Student: The target is a TIGR02301 family protein from a Hyphomicrobiales bacterium.

Target sequence: MKVRSLWLASLLLGAALSLPATVSSAQLVEKSYGDRLLRLAEILGAIHHLRDICGANEGQLWREKMLEMLEAEAPPGQFRARLIAAFNNGFRGYRRTYSSCTASAKTAENRFLTEGSELATGLTDTLAASLAEAEDEGGSSAQ

Starting minibinder: MKDKIDEEISESSSLKDLAKLLSKKDKKDLADIREVFKKAFDKLAKSGDDDDNKELLRFIRKIIFLLDIQQIPIEAQDKKKKDK

The predicted pose of the binder on its target:
Amino acid sequence: MKVRSLWLASLLLGAALSLPATVSSAQLVEKSYGDRLLRLAEILGAIHHLRDICGANEGQLWREKMLEMLEAEAPPGQFRARLIAAFNNGFRGYRRTYSSCTASAKTAENRFLTEGSELATGLTDTLAASLAEAEDEGGSSAQ
Amino acid sequence: MKDKIDEEISESSSLKDLAKLLSKKDKKDLADIREVFKKAFDKLAKSGDDDDNKELLRFIRKIIFLLDIQQIPIEAQDKKKKDK
């Protein structure tokens, strides 16, 4: 394990050497990855409302998951604000559309649970692929 | 030969092994995969607080978060399905 930590230090040095190119590649990855995070945040907000009106009694669970996302992703200030706004837009938007636990509210809840799970799976796959490629290529996609 | 692969899954070893574990996941394995990543996180966090470890810890935290998201909505649906 300690040897793998030293190996990760070498990867960091490689990334630093290619900062200009890494910024370009990071910007492209952020757009694709970032858009999925924005949608996931919106879904968490919608789920927070829809499950509440249908009696799940989960308290602050989905707000806590949003905070965990922000902590794990450590996004820069503007993107952090966009993630928070996406959550609030999802919450407020569905609060306006569904005020009681109707059949259509339950249908929307189920679709968001499914879409949220699919998004999380895809994001996990993206992170796993980038980890494997970072070991092989050393982040040399620029220049 | 297959025993080497099983040993890699049962032992937190390399980043490549962790990435391979994620690519093989299915619904019933999510909790087991999460536990592997949790153990890797705890072990790495005890080894030091240098900048290299911080980036790896953040990456592992992203994975654990995403696995939890997959399980919480699915568990709610599965519980309702199995209960009823």
């Amino acid at each position: 394990m300690k040897v793998r930590s030293l190996w990760l230090a070498s990867l960091l040095l490689g990334a630093a050497l290619s900062l200009p190119a890494t910024v370009s590649s990071a910007q492209l990855v952020e757009k694709s990855y970032g858009d999925r995070l924005l949608r996931l945040a919106e879904i968490l907000g919608a789920i927070h409302h829809l499950r509440d009106i249908c009696g799940a009694n989960e308290g602050q669970l989905w707000r806590e998951k949003m905070l965990e996302m922000l902590e794990a992703e450590a996004p820069p200030g503007q993107f952090r604000a966009r993630l928070i706004a996406a959550f609030n837009n999802g919450f407020r938007g569905y609060r306006r559309t569904y005020s009681s636990c109707t059949a259509s509210a339950k249908t929307a809840e189920n679709r968001f649970l499914t879409e949220g799970s699919e998004l999380a799976t895809g994001l996990t796959d993206t992170l796993a692929a980038s980890l494997a490629e970072a070991e092989d290529e050393g982040g040399s996609s620029a220049q | 030969m297959k025993d080497k692969i099983d040993e890699e899954i049962s032992e937190s070893s390399s980043l490549k092994d962790l990435a391979k574990l994620l690519s093989k996941k299915d619904k019933k394995d999510l909790a087991d995969i999460r536990e592997v990543f949790k153990k890797a996180f705890d072990k790495l966090a005890k080894s030091g607080d240098d900048d290299d470890n911080k980036e790896l810890l953040r990456f592992i935290r992203k994975i654990i978060f995403l696995l939890d998201i997959q399980q919480i909505p699915i568990e709610a649906q599965d519980k309702k399905k199995k209960d009823k």

All structures and outcomes here are computed predictions, not measurements.

What does E55Y/L66A/A76G do in the first round?

Tutor: It comes out about level in the prediction, so the starting design remains the reference. Binder L66 packs against target A120 and L123, while the shorter alanine keeps only L123. Glycine loses A76's faint touch on target R51, and position 55 has no steady contact either way. The pose shifts, and new contacts elsewhere may offset the losses.

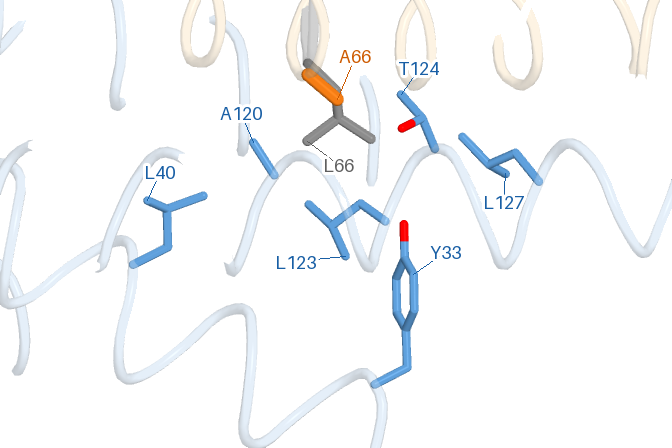
L66A, with the old side chain gray, the new one orange, and target Y33, L40, A120, L123, T124 and L127 blue. In every panel, a dashed line is a polar contact in that particular model; some don't hold up in repeat predictions, and the text doesn't count them.

Student: What about D68Y?

Tutor: Predicted binding is essentially unchanged. Binder D68 forms a salt bridge with target K65 but sits near the like-charged target E68. In a shifted pose, tyrosine packs against that lysine instead. Giving up both an attraction and a repulsion may be an even trade.

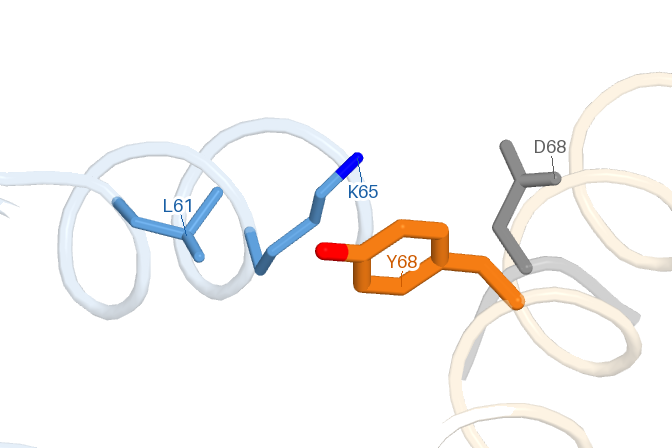
D68Y beside target L61 and K65.

Student: And L22Q?

Tutor: That is predicted to impair binding. Leucine, on the binder's second helix, rests against target T124 and A128, whereas the polar glutamine only grazes T121. The pose moves, binder L15 and A19 leave target L131, and binder K25 loses its salt bridge to D125. The leucine probably helps seat this helix.

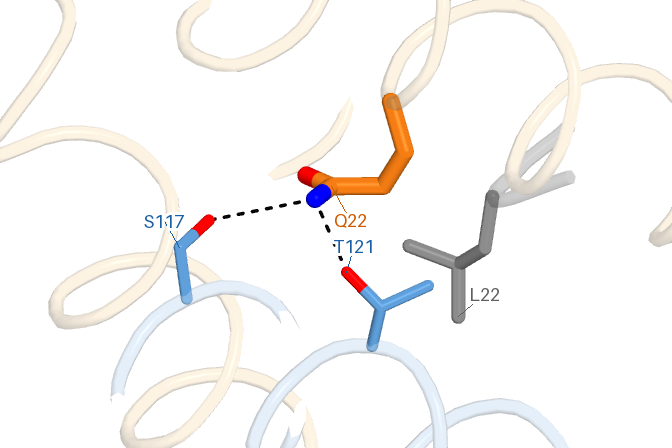
L22Q near target S117 and T121, with the old binder overlaid on the new pose.

Student: How does S14E/D52V/Q70S fare?

Tutor: It falls behind in the prediction. Binder Q70 packs against target A120 and T121 and hydrogen-bonds to T121. Serine makes hydrogen bonds with S117 and T121 but lacks that packing, and the pose shifts, parting binder L15 from target L131. Positions 14 and 52 make no steady contact, so Q70S is the likeliest cause, though it isn't isolated.

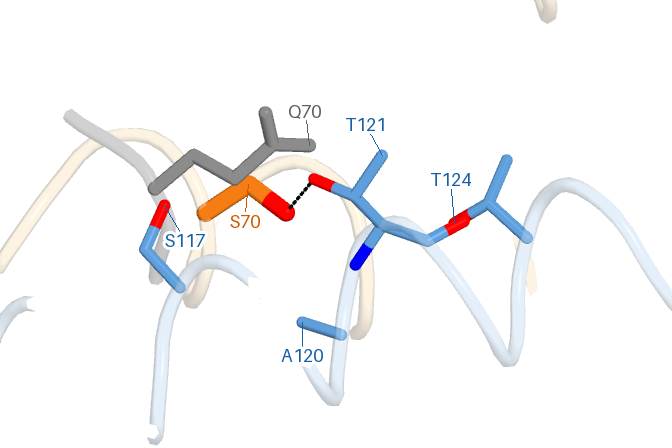
Q70S among target S117, A120, T121 and T124.

Student: What happens with D51S?

Tutor: The prediction hardly moves. Neither aspartate nor serine at binder position 51 steadily touches the target, so this charge seems dispensable.

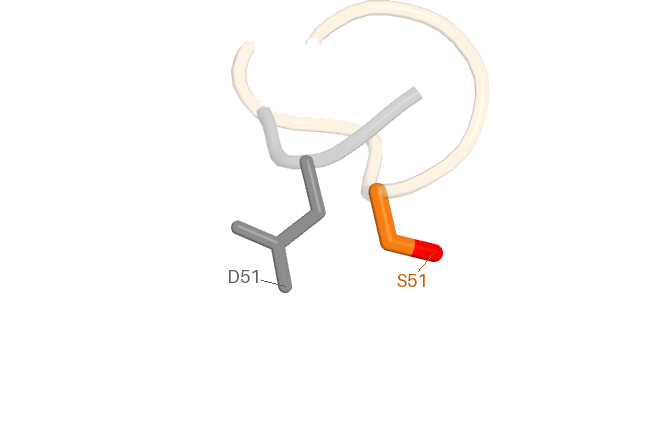
D51S, with no target residue close enough to draw.

Student: What about S13V/I63T/P73K?

Tutor: It comes out far behind, with no reliable pose predicted. In the reference, binder I63 packs against target L127 and P73 against L113, while loop residue S13 has no steady contact. Placing polar or charged side chains against those leucines could be costly, but the mutations' effects can't be separated.

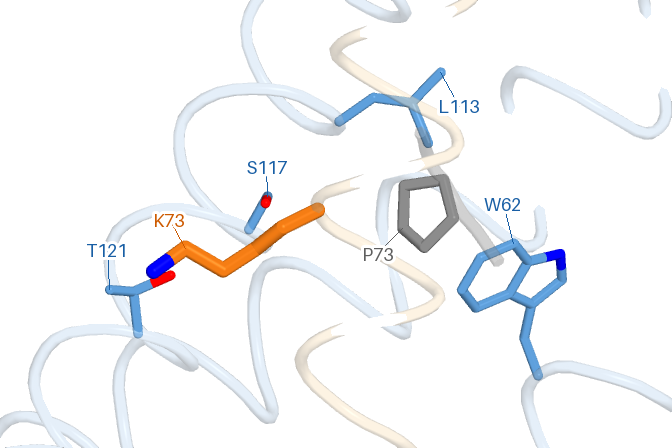
P73K overlaid on the earlier pose, near target W62, L113, S117 and T121.

Student: How does L22F compare?

Tutor: It is predicted to impair binding. Phenylalanine keeps target T124 but loses A128. Binder A19 also leaves target L131, R58 leaves A74, and the salt bridge from K25 to D125 disappears. Since glutamine also falls behind here, the site seems to favor leucine's shape as well as its hydrophobicity.

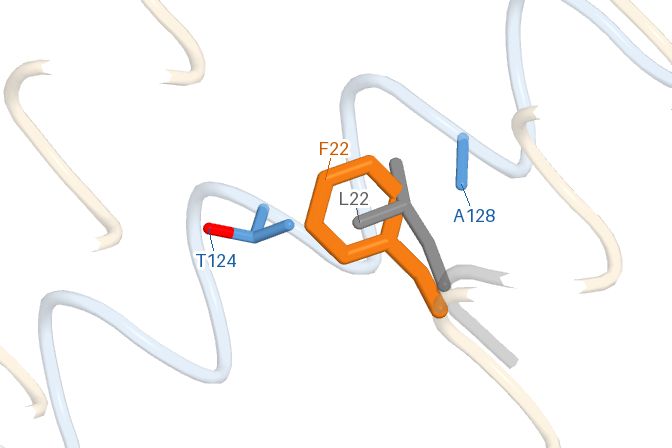
L22F beside target T124 and A128.

Student: And S14Y/K43W/I69S?

Tutor: Predicted binding is much weaker. Binder I69 packs against target K65 and A120, while the small, polar serine merely brushes G116, S117 and A120 in a shifted pose. Positions 14 and 43 have no steady contact before or after, which points to the lost isoleucine without proving it responsible.

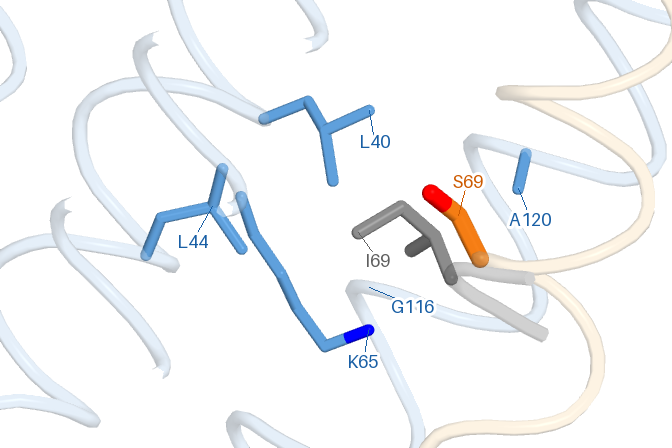
I69S among target L40, L44, K65, G116 and A120.

Student: What does L56Q do?

Tutor: It roughly ties with the reference in the prediction. Binder position 56 makes no steady contact with either side chain. A salt bridge appears between binder K80 and target E109, without a clear benefit.

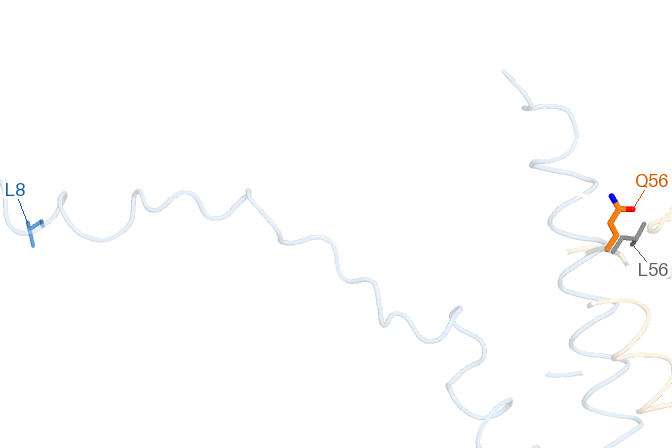
L56Q with target L8.

Student: What about A76I?

Tutor: This one is predicted to improve binding and becomes the reference. Binder A76 scarcely reaches target R51, whereas isoleucine packs against both R51 and L113. The larger hydrophobic side chain probably fills space that alanine leaves open, outweighing binder L22's lost contact with target T124.

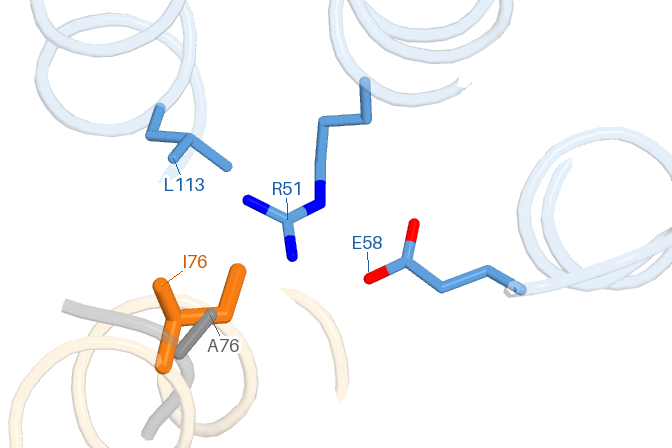
A76I near target R51, E58 and L113.

Student: With A76I carried forward, how does K62G/I72L/P73L fare?

Tutor: It comes out neither ahead nor behind in the prediction. Glycine gives up binder K62's salt bridge to target E73 and most of its packing against A72, E73 and L127. Binder L72 keeps isoleucine's contacts with target W62 and K65, while L73 trades target L113 for W62, G116 and S117. The pose shifts, and the new packing may compensate for the lysine.

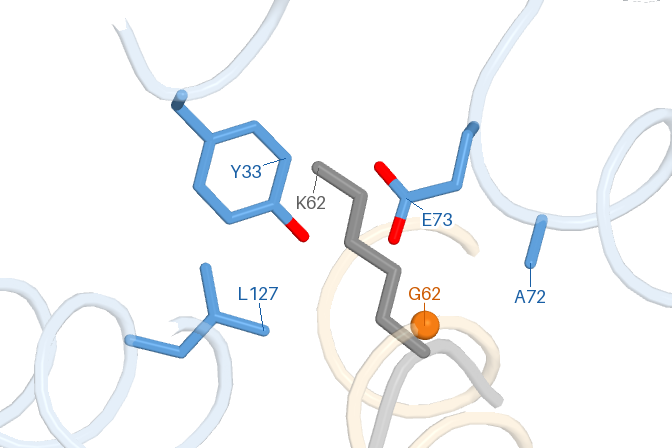
K62G near target Y33, A72, E73 and L127.

Student: And L18I/K62N/I72E?

Tutor: The prediction puts it far behind and finds no dependable pose. Binder L18 has no steady contact to lose. Asparagine removes K62's charge, but so does the glycine tolerated in the previous combination. That casts suspicion on placing glutamate where binder I72 packs against target W62 and K65, though no round isolates it.

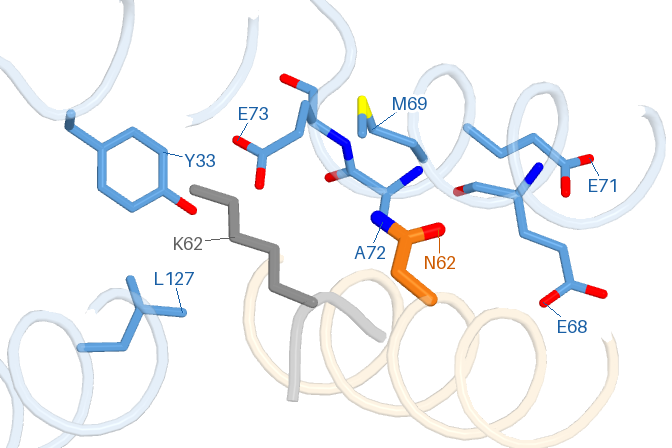
K62N overlaid on the earlier pose, near target Y33, E68, M69, E71, A72, E73 and L127.

Student: What happens with I69E?

Tutor: It is predicted to impair binding severely, and no trustworthy pose emerges. Binder I69 packs against target K65 and A120, with L40 and L44 nearby. Glutamate might seem a partner for the lysine, but burying its charge in these largely hydrophobic surroundings is probably too costly. The setback with serine here also fits a need for nonpolar bulk.

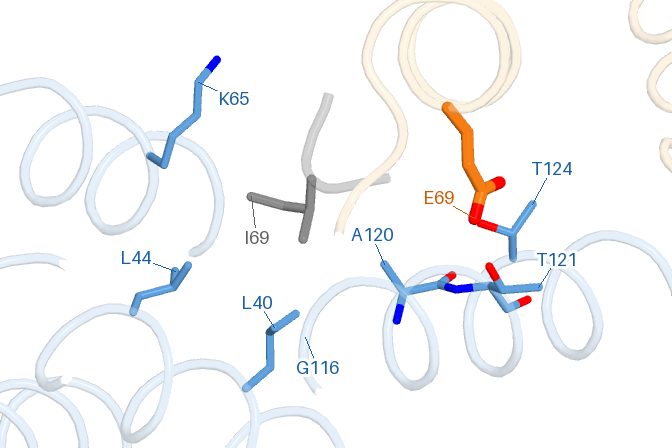
I69E overlaid on the earlier pose, among target L40, L44, K65, G116, A120, T121 and T124.

Student: How about L15P/R61K/K80R?

Tutor: It comes out ahead in the prediction and becomes the reference. Binder P15 keeps leucine's contact with target L131 and adds E135. Binder K61 retains arginine's salt bridge to target E71 and packing against A72. Where binder K80 only skims target N110, arginine forms a salt bridge with E109, despite approaching the positive R51. Binder I69 also gains target L40, and Q70 and P73 gain S117. No single mutation can take the credit.

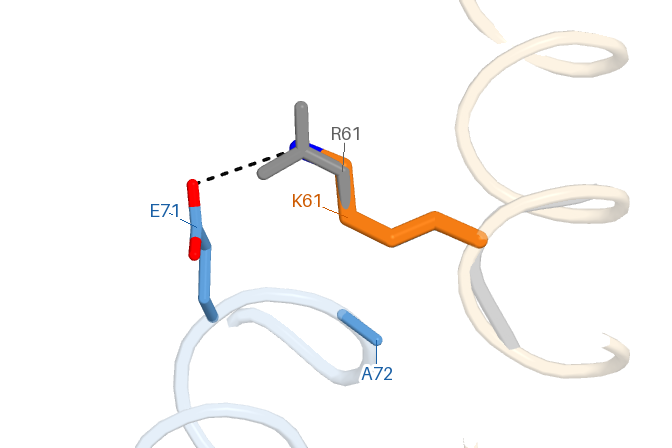
R61K beside target E71 and A72.

Student: On that reference, what does F59I/I72K/P73M do?

Tutor: It leaves predicted binding about the same, so the reference stays. Binder I59 keeps phenylalanine's contacts with target L127 and L131 and adds S130. Binder K72 packs against target W62 as isoleucine does, probably through its long hydrocarbon stem. Binder M73 adds target W62 and G116 to proline's L113 and S117. Losses elsewhere, including binder F65's contact with target L40, may cancel the gains.

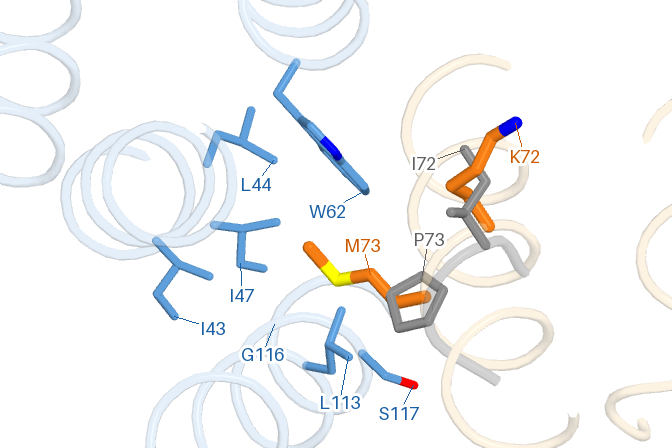
P73M and I72K near target I43, L44, I47, W62, L113, G116 and S117.

Student: And F59I/F65V/P73M?

Tutor: The prediction is again about even. Binder I59 adds target S130 as before, and M73 gains W62 and G116 but loses S117. Replacing binder F65 with the smaller valine gives up target L40 and K65, keeps E68 and M69, and picks up A72. Binder K16 gains a salt bridge to target D136. The aromatic ring seems replaceable, at least in this combination.

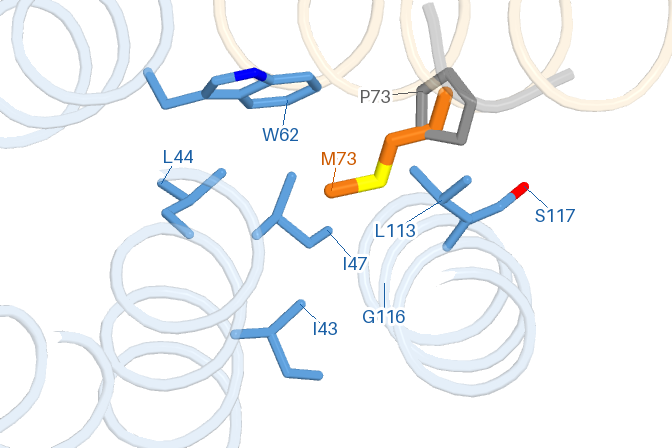
P73M near target I43, L44, I47, W62, L113, G116 and S117.

Student: Which design is best overall?

Tutor: The one carrying L15P/R61K/A76I/K80R. It comes out ahead of the start, with a confidently predicted interface.

Final sequence: MKDKIDEEISESSSPKDLAKLLSKKDKKDLADIREVFKKAFDKLAKSGDDDDNKELLRFIKKIIFLLDIQQIPIEIQDKRKKDK

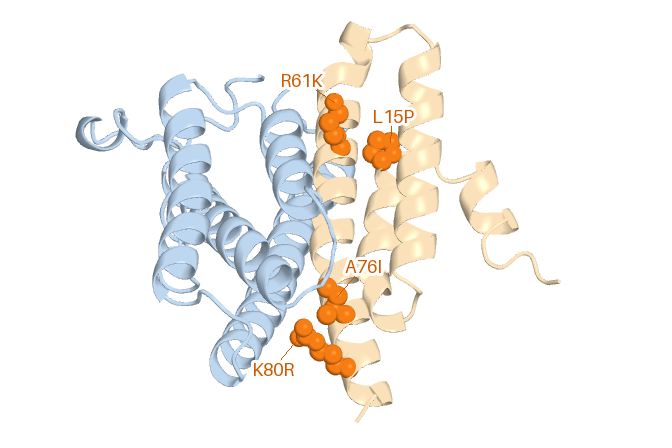
The final complex, with the target pale blue, the binder pale orange, and side chains that differ from the start as orange spheres.

Student: What does this target want from a binder?

Tutor: The predictions favor a hydrophobic face on the binder's fourth helix, supported by its second. Single mutations give the clearest evidence: keep I69 against target L40, K65 and A120, keep L22 against target A128, and use a bulky hydrophobic residue such as I76 to reach target R51 and L113.

Combined mutations suggest, less firmly, keeping binder I63 against target L127 and Q70, which both packs and hydrogen-bonds, at target T121. Binder positions 59, 65, 66 and 73 accept other nonpolar residues in the combinations tried, and position 72 accepts leucine or lysine against target W62. Around this face, binder K25, K61, K62 and R80 pair with target D125, E71, E73 and E109, although K62's salt bridge appears expendable.

The predictions argue against glutamate at binder position 69 and against glutamine or phenylalanine at 22. Serine at 69 or 70, threonine at 63, asparagine at 62, glutamate at 72 and lysine at 73 also warrant caution, though each appears only alongside other mutations.